# Shaping a minibinder against an NtrC family response regulator

The target is a DNA-binding response regulator of the NtrC family from Rhodobacterales, possibly just one domain of it. Its binding site spans helices and adjoining loops, mixing hydrophobic and charged side chains.

Target sequence: MSNIKSILLVEDDPGVRAMIVDFLSPAAYKVTEVDSVSAALEELETDQSFDAVILDFWLGKEHAVSIVDSIRLHLIGTPVIMISGGNGKMDLEMTKAISDVSGAFVFLQKPFRKADLLDVVASAIG

Starting minibinder, 83 residues: QPPRQLVIEKVKKYKKGDDSFFVFLLRYKDKNGKLDPDRYGFHVFRLKKNGSLEVVVDKNDWKNPEKYADDFDKKGLEVIKKL

Here is the predicted structure of the unmutated complex.
């Protein structure tokens, strides 16, 4: 089976989003990009399936916990790769703890290298 | 305040209505890397459906640290029930 793996990328910063797409390009993934909580929730309600979701915990001023909850309801078993650099109200250790308790497959601290992203995506998809 | 390493001793997620609440029991390491036996943090964050975050509780109880450690689930629910 030569099925192309499909990734949902949820990231509001266009530079970070473009960088992630570029990092993933050698692996030939199909990447669907959304830049907001509402766009992500709409995408998750379609009949489209994903092999993994790359999700920024902070989408502007909004946290992504509702997106994780939606994935766990609608895309059972789909791994979530959470990424974050933190925000001013919550330190990164607490952000990671929230991500882990919410069921993320892995938490990847920004900044990260291309190899780190490729490794965690490959591990998530299995 | 000099940086102290916080240790997340417990964390638990609760749902109430459309909001998620995260209740933390924190310990702190001193400059020598040892856990302070007399200092706990008890923090509750409300992560609202609209994406905003609210700090509901930011409490340290130096006199009775075991009170929150032994009854963590009960104390978390008591706080959330009042909201």
């Amino acid at each position: 089976m030569s099925n192309i793996k499909s990734i949902l990328l949820v990231e509001d910063d266009p530079g970070v989003r473009a960088m992630i797409v570029d990092f993933l390009s050698p692996a030939a993934y199909k990447v669907t990009e959304v830049d907001s909580v509402s766009a992500a929730l709409e995408e998750l309600e379609t009949d489209q399936s994903f092999d993994a979701v790359i999700l920024d915990f902070w989408l502007g001023k909004e946290h992504a916990v509702s997106i994780v909850d939606s994935i766990r309801l609608h895309l059972i078993g789909t791994p979530v790769i959470m990424i974050s650099g933190g925000n001013g109200k919550m330190d990164l250790e607490m952000t990671k703890a929230i991500s882990d308790v919410s069921g993320a497959f892995v938490f990847l601290q920004k900044p990260f290298r291309k190899a780190d992203l490729l490794d965690v995506v490959a591990s998530a998809i299995g | 305040q000099p940086p102290r390493q916080l240790v997340i001793e417990k964390v638990k997620k609760y749902k109430k209505g459309d909001d998620s609440f995260f209740v933390f029991l924190l310990r702190y390491k001193d400059k020598n890397g040892k856990l302070d036996p007399d200092r706990y943090g008890f923090h509750v964050f409300r992560l609202k459906k609209n994406g905003s975050l609210e700090v509901v509780v930011d409490k340290n109880d130096w006199k009775n640290p075991e009170k929150y450690a032994d009854d963590f689930d009960k104390k978390g629910l008591e706080v959330i029930k009042k909201l």

All structures and binding outcomes here come from computation, not measurement.

The binder meets the target with four strands. On strand 1, L6, I8 and V11 rest against target D91, E93 and V101 respectively, while K13 and K15 form salt bridges with target D69. Strands 2 and 3 cover hydrophobic surface around target M94 and I98, and the turn into strand 4 lies beside target H63. Mutations always refer to the binder, and each variant is built on the best design so far, the incumbent.

## Strands 3 and 4

Q: What does G51H do on strand 4?

A: It is predicted to destabilize the complex. G51 makes a backbone-to-backbone hydrogen bond with target H63, and the histidine variant cannot be placed reliably. Glycine may permit a backbone shape or close approach that a side chain hinders.

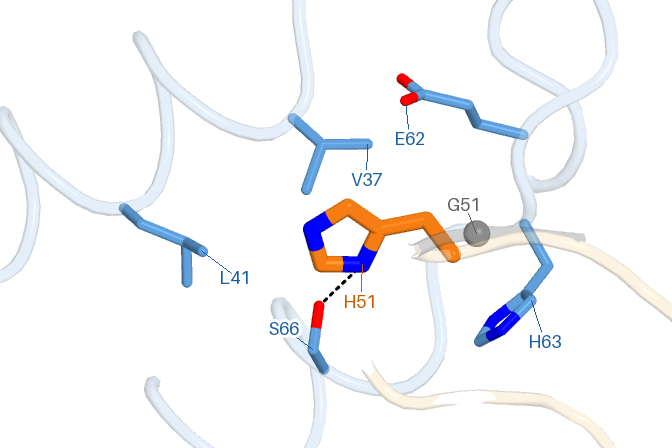
G51H is shown with the old residue in gray, the new in orange, and target residues including E62, H63 and S66 in blue. In every panel, a dashed line is a polar contact in that particular model; a bond that most other predictions lack is treated as absent in the text.

Q: How does L47I/L53I fare, with isomers swapped on strands 3 and 4?

A: Computed binding goes down sharply. L47 sits against target H63 and V65, and L53 against target W58 and M90, but the variant has no dependable binding geometry. Side-chain shape apparently matters even at equal size, though either mutation could be responsible.

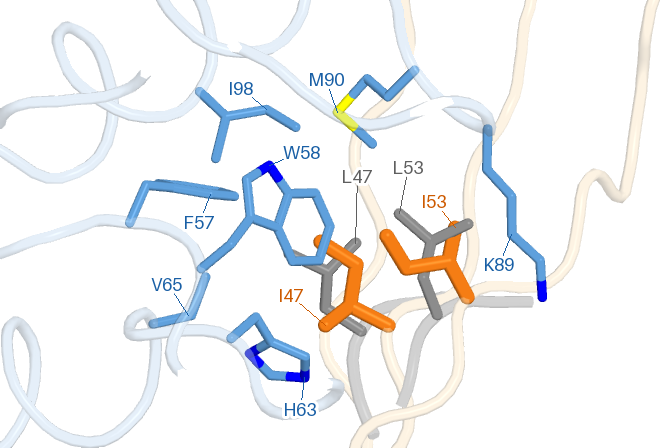
L47I/L53I is shown with target W58, H63, V65 and M90.

## Strands 1 and 2

Q: What follows from L6F, an aromatic ring on strand 1?

A: Predicted affinity is higher, and this variant becomes the incumbent. L6 packs against target D91, whereas F6 also reaches target E93 and M94. The broader coverage plausibly outweighs the loss of V11's contact with target V101.

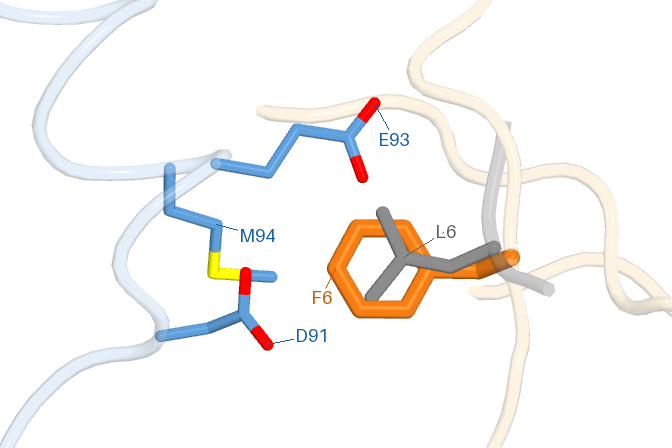
L6F is shown with target D91, E93 and M94.

Q: And F24V/S52E, on strands 2 and 4?

A: The modelled interaction gets weaker. F24 spans target M94, A97 and I98, but valine keeps only A97, and E52 loses serine's faint contact with target H63. The binder shifts: R4 pairs with target E93, F6 trades target D91 for L92 and K96, and I8 loses its packing. The missing ring is a likely cause, although S52E may contribute.

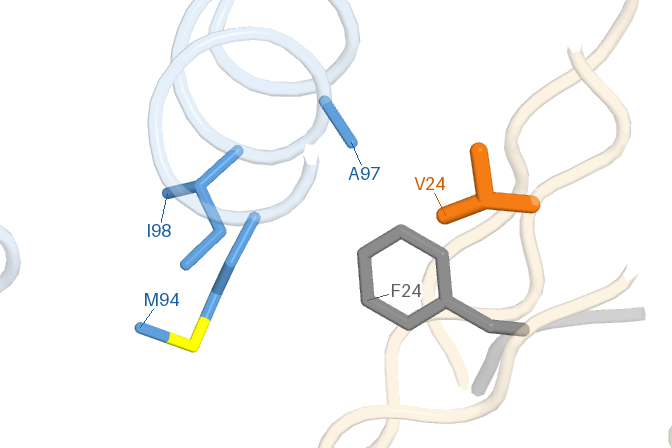
F24V is shown with target M94, A97 and I98.

## The loops and the face of the sheet

Q: What happens when K34N removes a charge from a loop?

A: Computed binding is essentially unchanged, so the incumbent stays. Neither lysine nor asparagine makes lasting contact with the target, which probably explains the indifference.

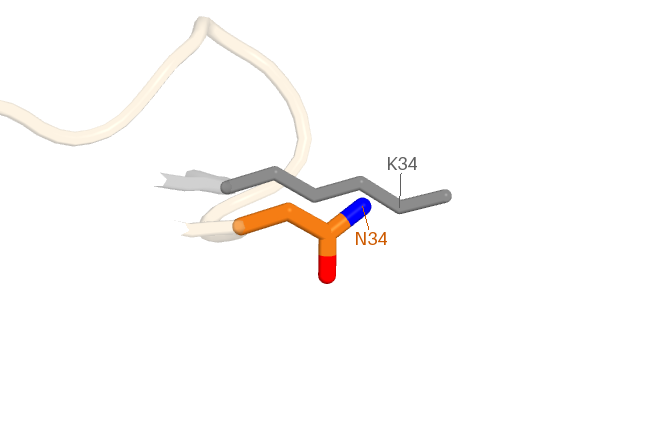
K34N is shown with no target residue close enough to draw.

Q: What about K13D/H43F, on strands 1 and 3?

A: Predicted affinity is far lower, and the binder's placement becomes uncertain. K13 forms a salt bridge with target D69, so aspartate would be expected to turn attraction into repulsion. H43 only grazes target M94, and the effect of phenylalanine there cannot be separated.

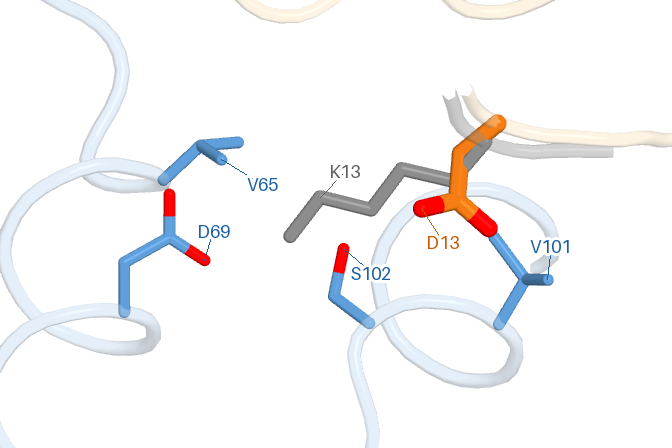
K13D is laid onto the incumbent's pose, with target V65, D69, V101 and S102.

Q: Where does L47W/L53N take strands 3 and 4?

A: It is predicted to destabilize the complex severely, and no credible arrangement emerges. Tryptophan may crowd the space beside target H63 and V65, while polar asparagine may be a poor partner for target W58 and M90.

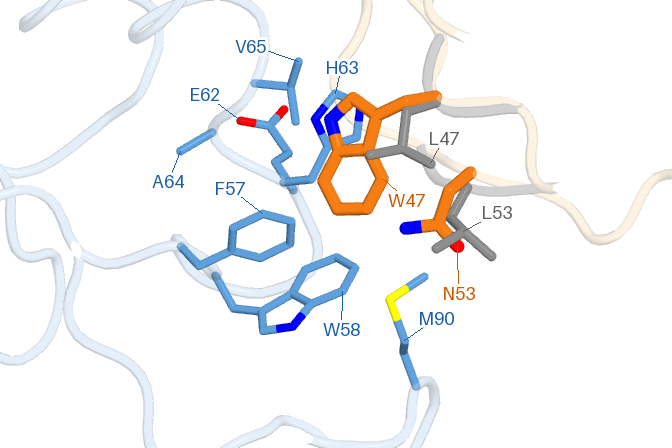
L47W/L53N is overlaid on the incumbent's pose, with target W58, H63, V65 and M90.

Q: How does F6A/S20T/L26A/L47I, spread over strands 1 to 3, compare?

A: The modelled interaction gets much weaker, without a trustworthy binding mode. The alanines would strip away F6's packing on target D91, E93 and M94, and L26's on M94. S20T and L47I add branching close to the backbone near target V65. L47I has now appeared in two large losses, but never alone.

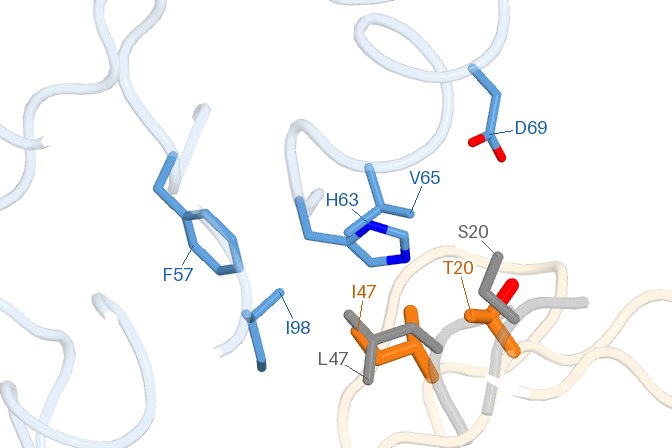
L47I and S20T are shown with target H63, V65, D69 and I98.

Q: What comes of V11L/N50I, on strand 1 and in the loop before strand 4?

A: Computed binding goes down steeply, and the variant cannot be positioned with confidence. V11 only skims target A97 and V101, and N50 target E62, so the contacts explain little. Leucine might be too long, or isoleucine might strain the turn.

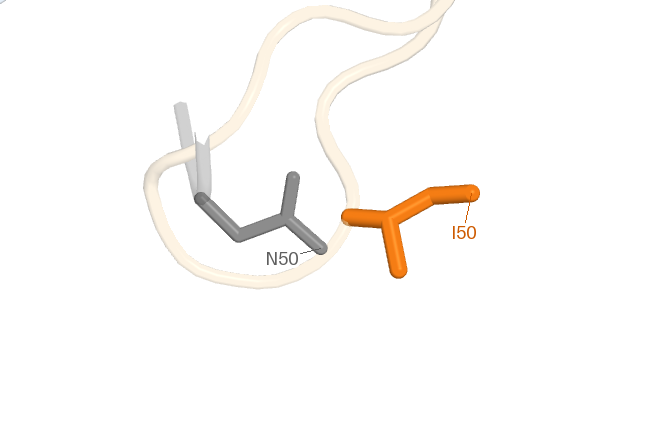
N50I is laid onto the incumbent's pose, with no target residue close enough to draw.

Q: What does F45Y, an added hydroxyl on strand 3, do?

A: Predicted affinity holds about level, and the incumbent stays. Both rings lie against target M90 and M94, suggesting that the ring supplies the contact and the hydroxyl adds little.

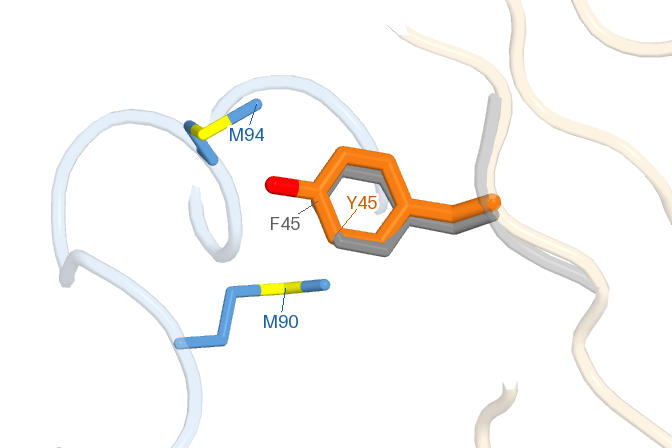
F45Y is shown with target M90 and M94.

Q: How does K13R/L53V fare on strands 1 and 4?

A: It is predicted to stabilize the complex, and both mutations join L6F in the incumbent. R13 keeps the salt bridge with target D69, while V53 keeps target W58 and exchanges M90 for H63. V11 regains target V101 as F22 loses it, and K15 lets go of target D69. Arginine's broad charged group or valine's compactness may improve the fit, but neither is tested alone.

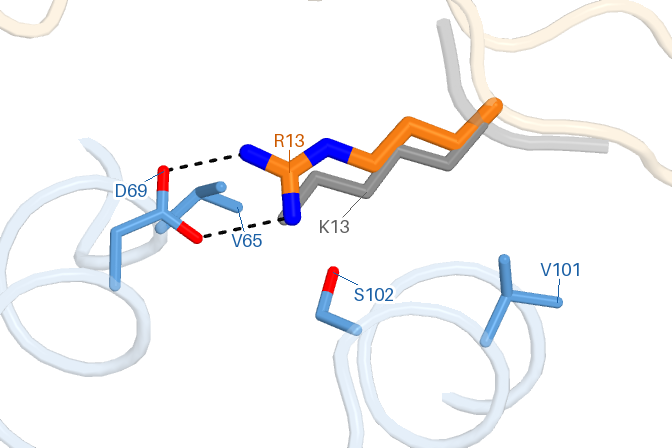
K13R is shown with target V65, D69, V101 and S102.

Q: What about I8V/D38N/F45Y/K75L, on strand 1, a loop, strand 3 and the helix?

A: The modelled interaction gets stronger, and all four mutations are carried forward. Where I8 rests mainly on target E93, V8 meets target E93, M94 and A97. V11 gains target A97 as F24 loses it, and F22 recovers target V101.

Y45 retains target M90 and M94, and positions 38 and 75 stay off the interface. Since F45Y alone changes little, a closer fit around the smaller valine is a reasonable but unproven explanation.

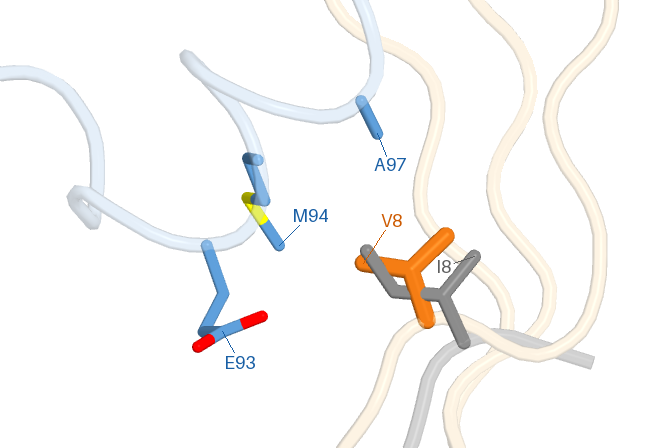
I8V is shown with target E93, M94 and A97.

Q: What results from R13E/F24L/L26Y/Y45N, across strands 1 to 3?

A: Predicted affinity is much lower. E13 puts a negative charge beside target D69, although K15 resumes its salt bridge there. L24 keeps target M94 but loses target I98, Y26 preserves the contact with M94, and N45 only brushes the methionines that tyrosine covers. Repulsion and thinner packing probably both contribute.

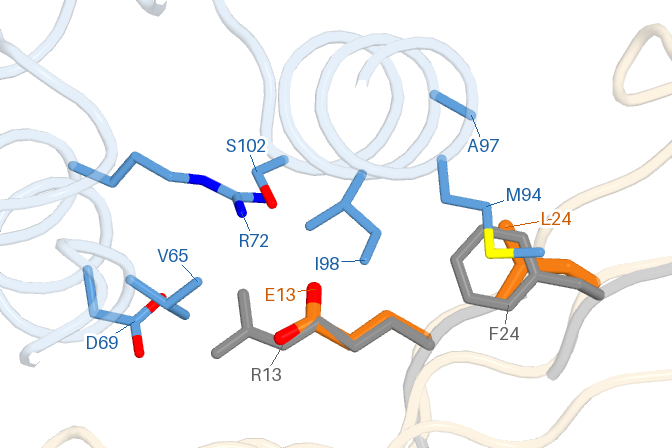
R13E and F24L are shown with target residues including D69, M94, A97 and I98.

## The interface edges and the binder's helix

Q: How does V11I/K48L/S52L/V53M, on strands 1, 3 and 4, turn out?

A: Computed binding goes down. I11 adds target I98 to A97 and V101, while L47 loses its hold on I98. L48 keeps the backbone hydrogen bond to target H63, and L52 remains peripheral. M53 retains target W58 but swaps H63 for K89 and M90. The added bulk may disturb existing packing, though the contacts reveal no single cause.

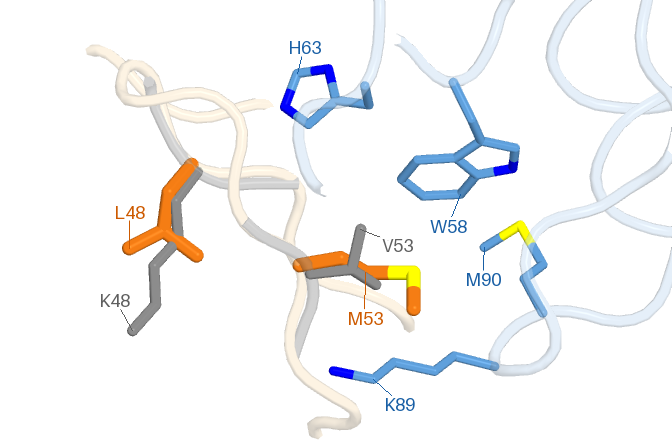
V53M and K48L are shown with target W58, H63, K89 and M90.

Q: What happens with V11A/K49A, on strand 1 and in the loop after strand 3?

A: The modelled interaction is about as strong as before, and the incumbent stays. A11 retains only a light touch on target A97 and V101, and position 49 has no lasting contact either way. F22 loses target V101, but F24 regains target A97 and K15 pairs with target D69, perhaps compensating.

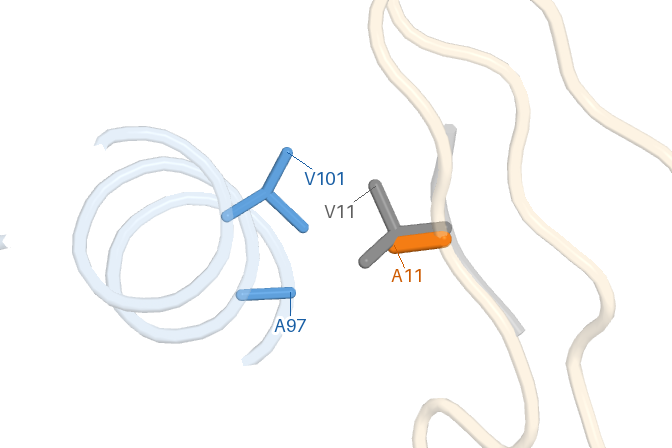
V11A is shown with target A97 and V101.

Q: And D71E, in the binder's helix?

A: Predicted affinity scarcely moves, and the mutation is not kept. The charge is conserved, and neither side chain steadily engages the target.

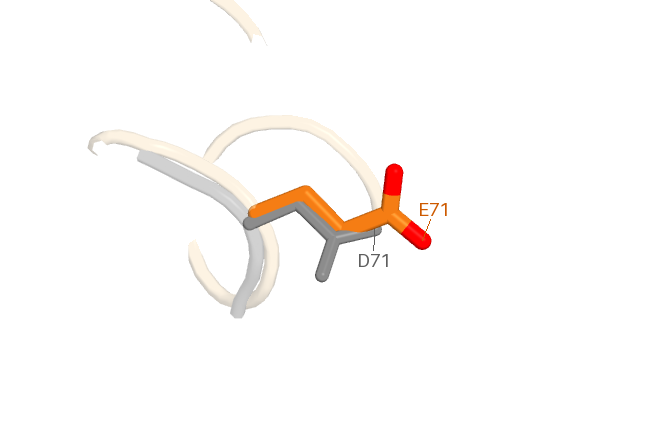
D71E is shown with no target residue close enough to draw.

## The whole interface

The best design is L6F/I8V/K13R/D38N/F45Y/L53V/K75L. Its computed binding is far stronger than the starting design's, and its interface is predicted with confidence.

Final sequence: QPPRQFVVEKVKRYKKGDDSFFVFLLRYKDKNGKLDPNRYGFHVYRLKKNGSVEVVVDKNDWKNPEKYADDFDKLGLEVIKKL

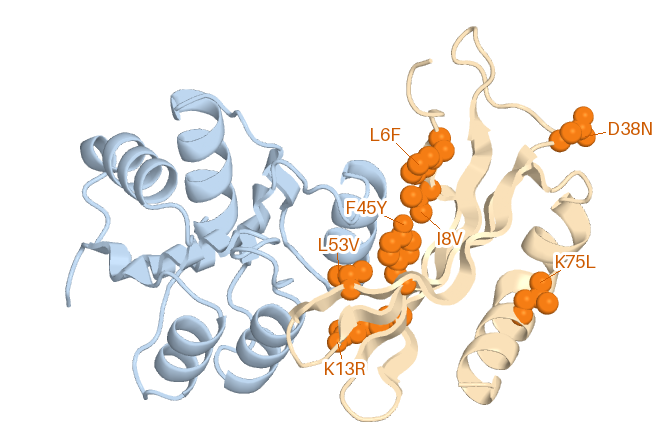
The final complex is shown with the target in pale blue, the binder in pale orange, and side chains that differ from the start as orange spheres.

The predictions favor a broad hydrophobic face over target M90, M94, A97, I98 and V101. Aromatic rings at binder positions 6, 22, 24 and 45 carry it, supported by V8, V11, L26 and H43. Only phenylalanine at 6 has a benefit shown in isolation. Position 45 accepts phenylalanine or tyrosine, and position 11 valine or alanine.

They also favor a positive side chain at binder position 13, facing target D69. Around target W58 and H63, the preferred binder has leucine at 47, compact valine at 53, and backbone hydrogen bonds from residue 48 and glycine 51.

The changes to avoid, judging mostly from combined mutations, are an acid at binder position 13, smaller replacements for the rings at 6, 24 and 45, and substitutions at L47 or the N50–G51 turn.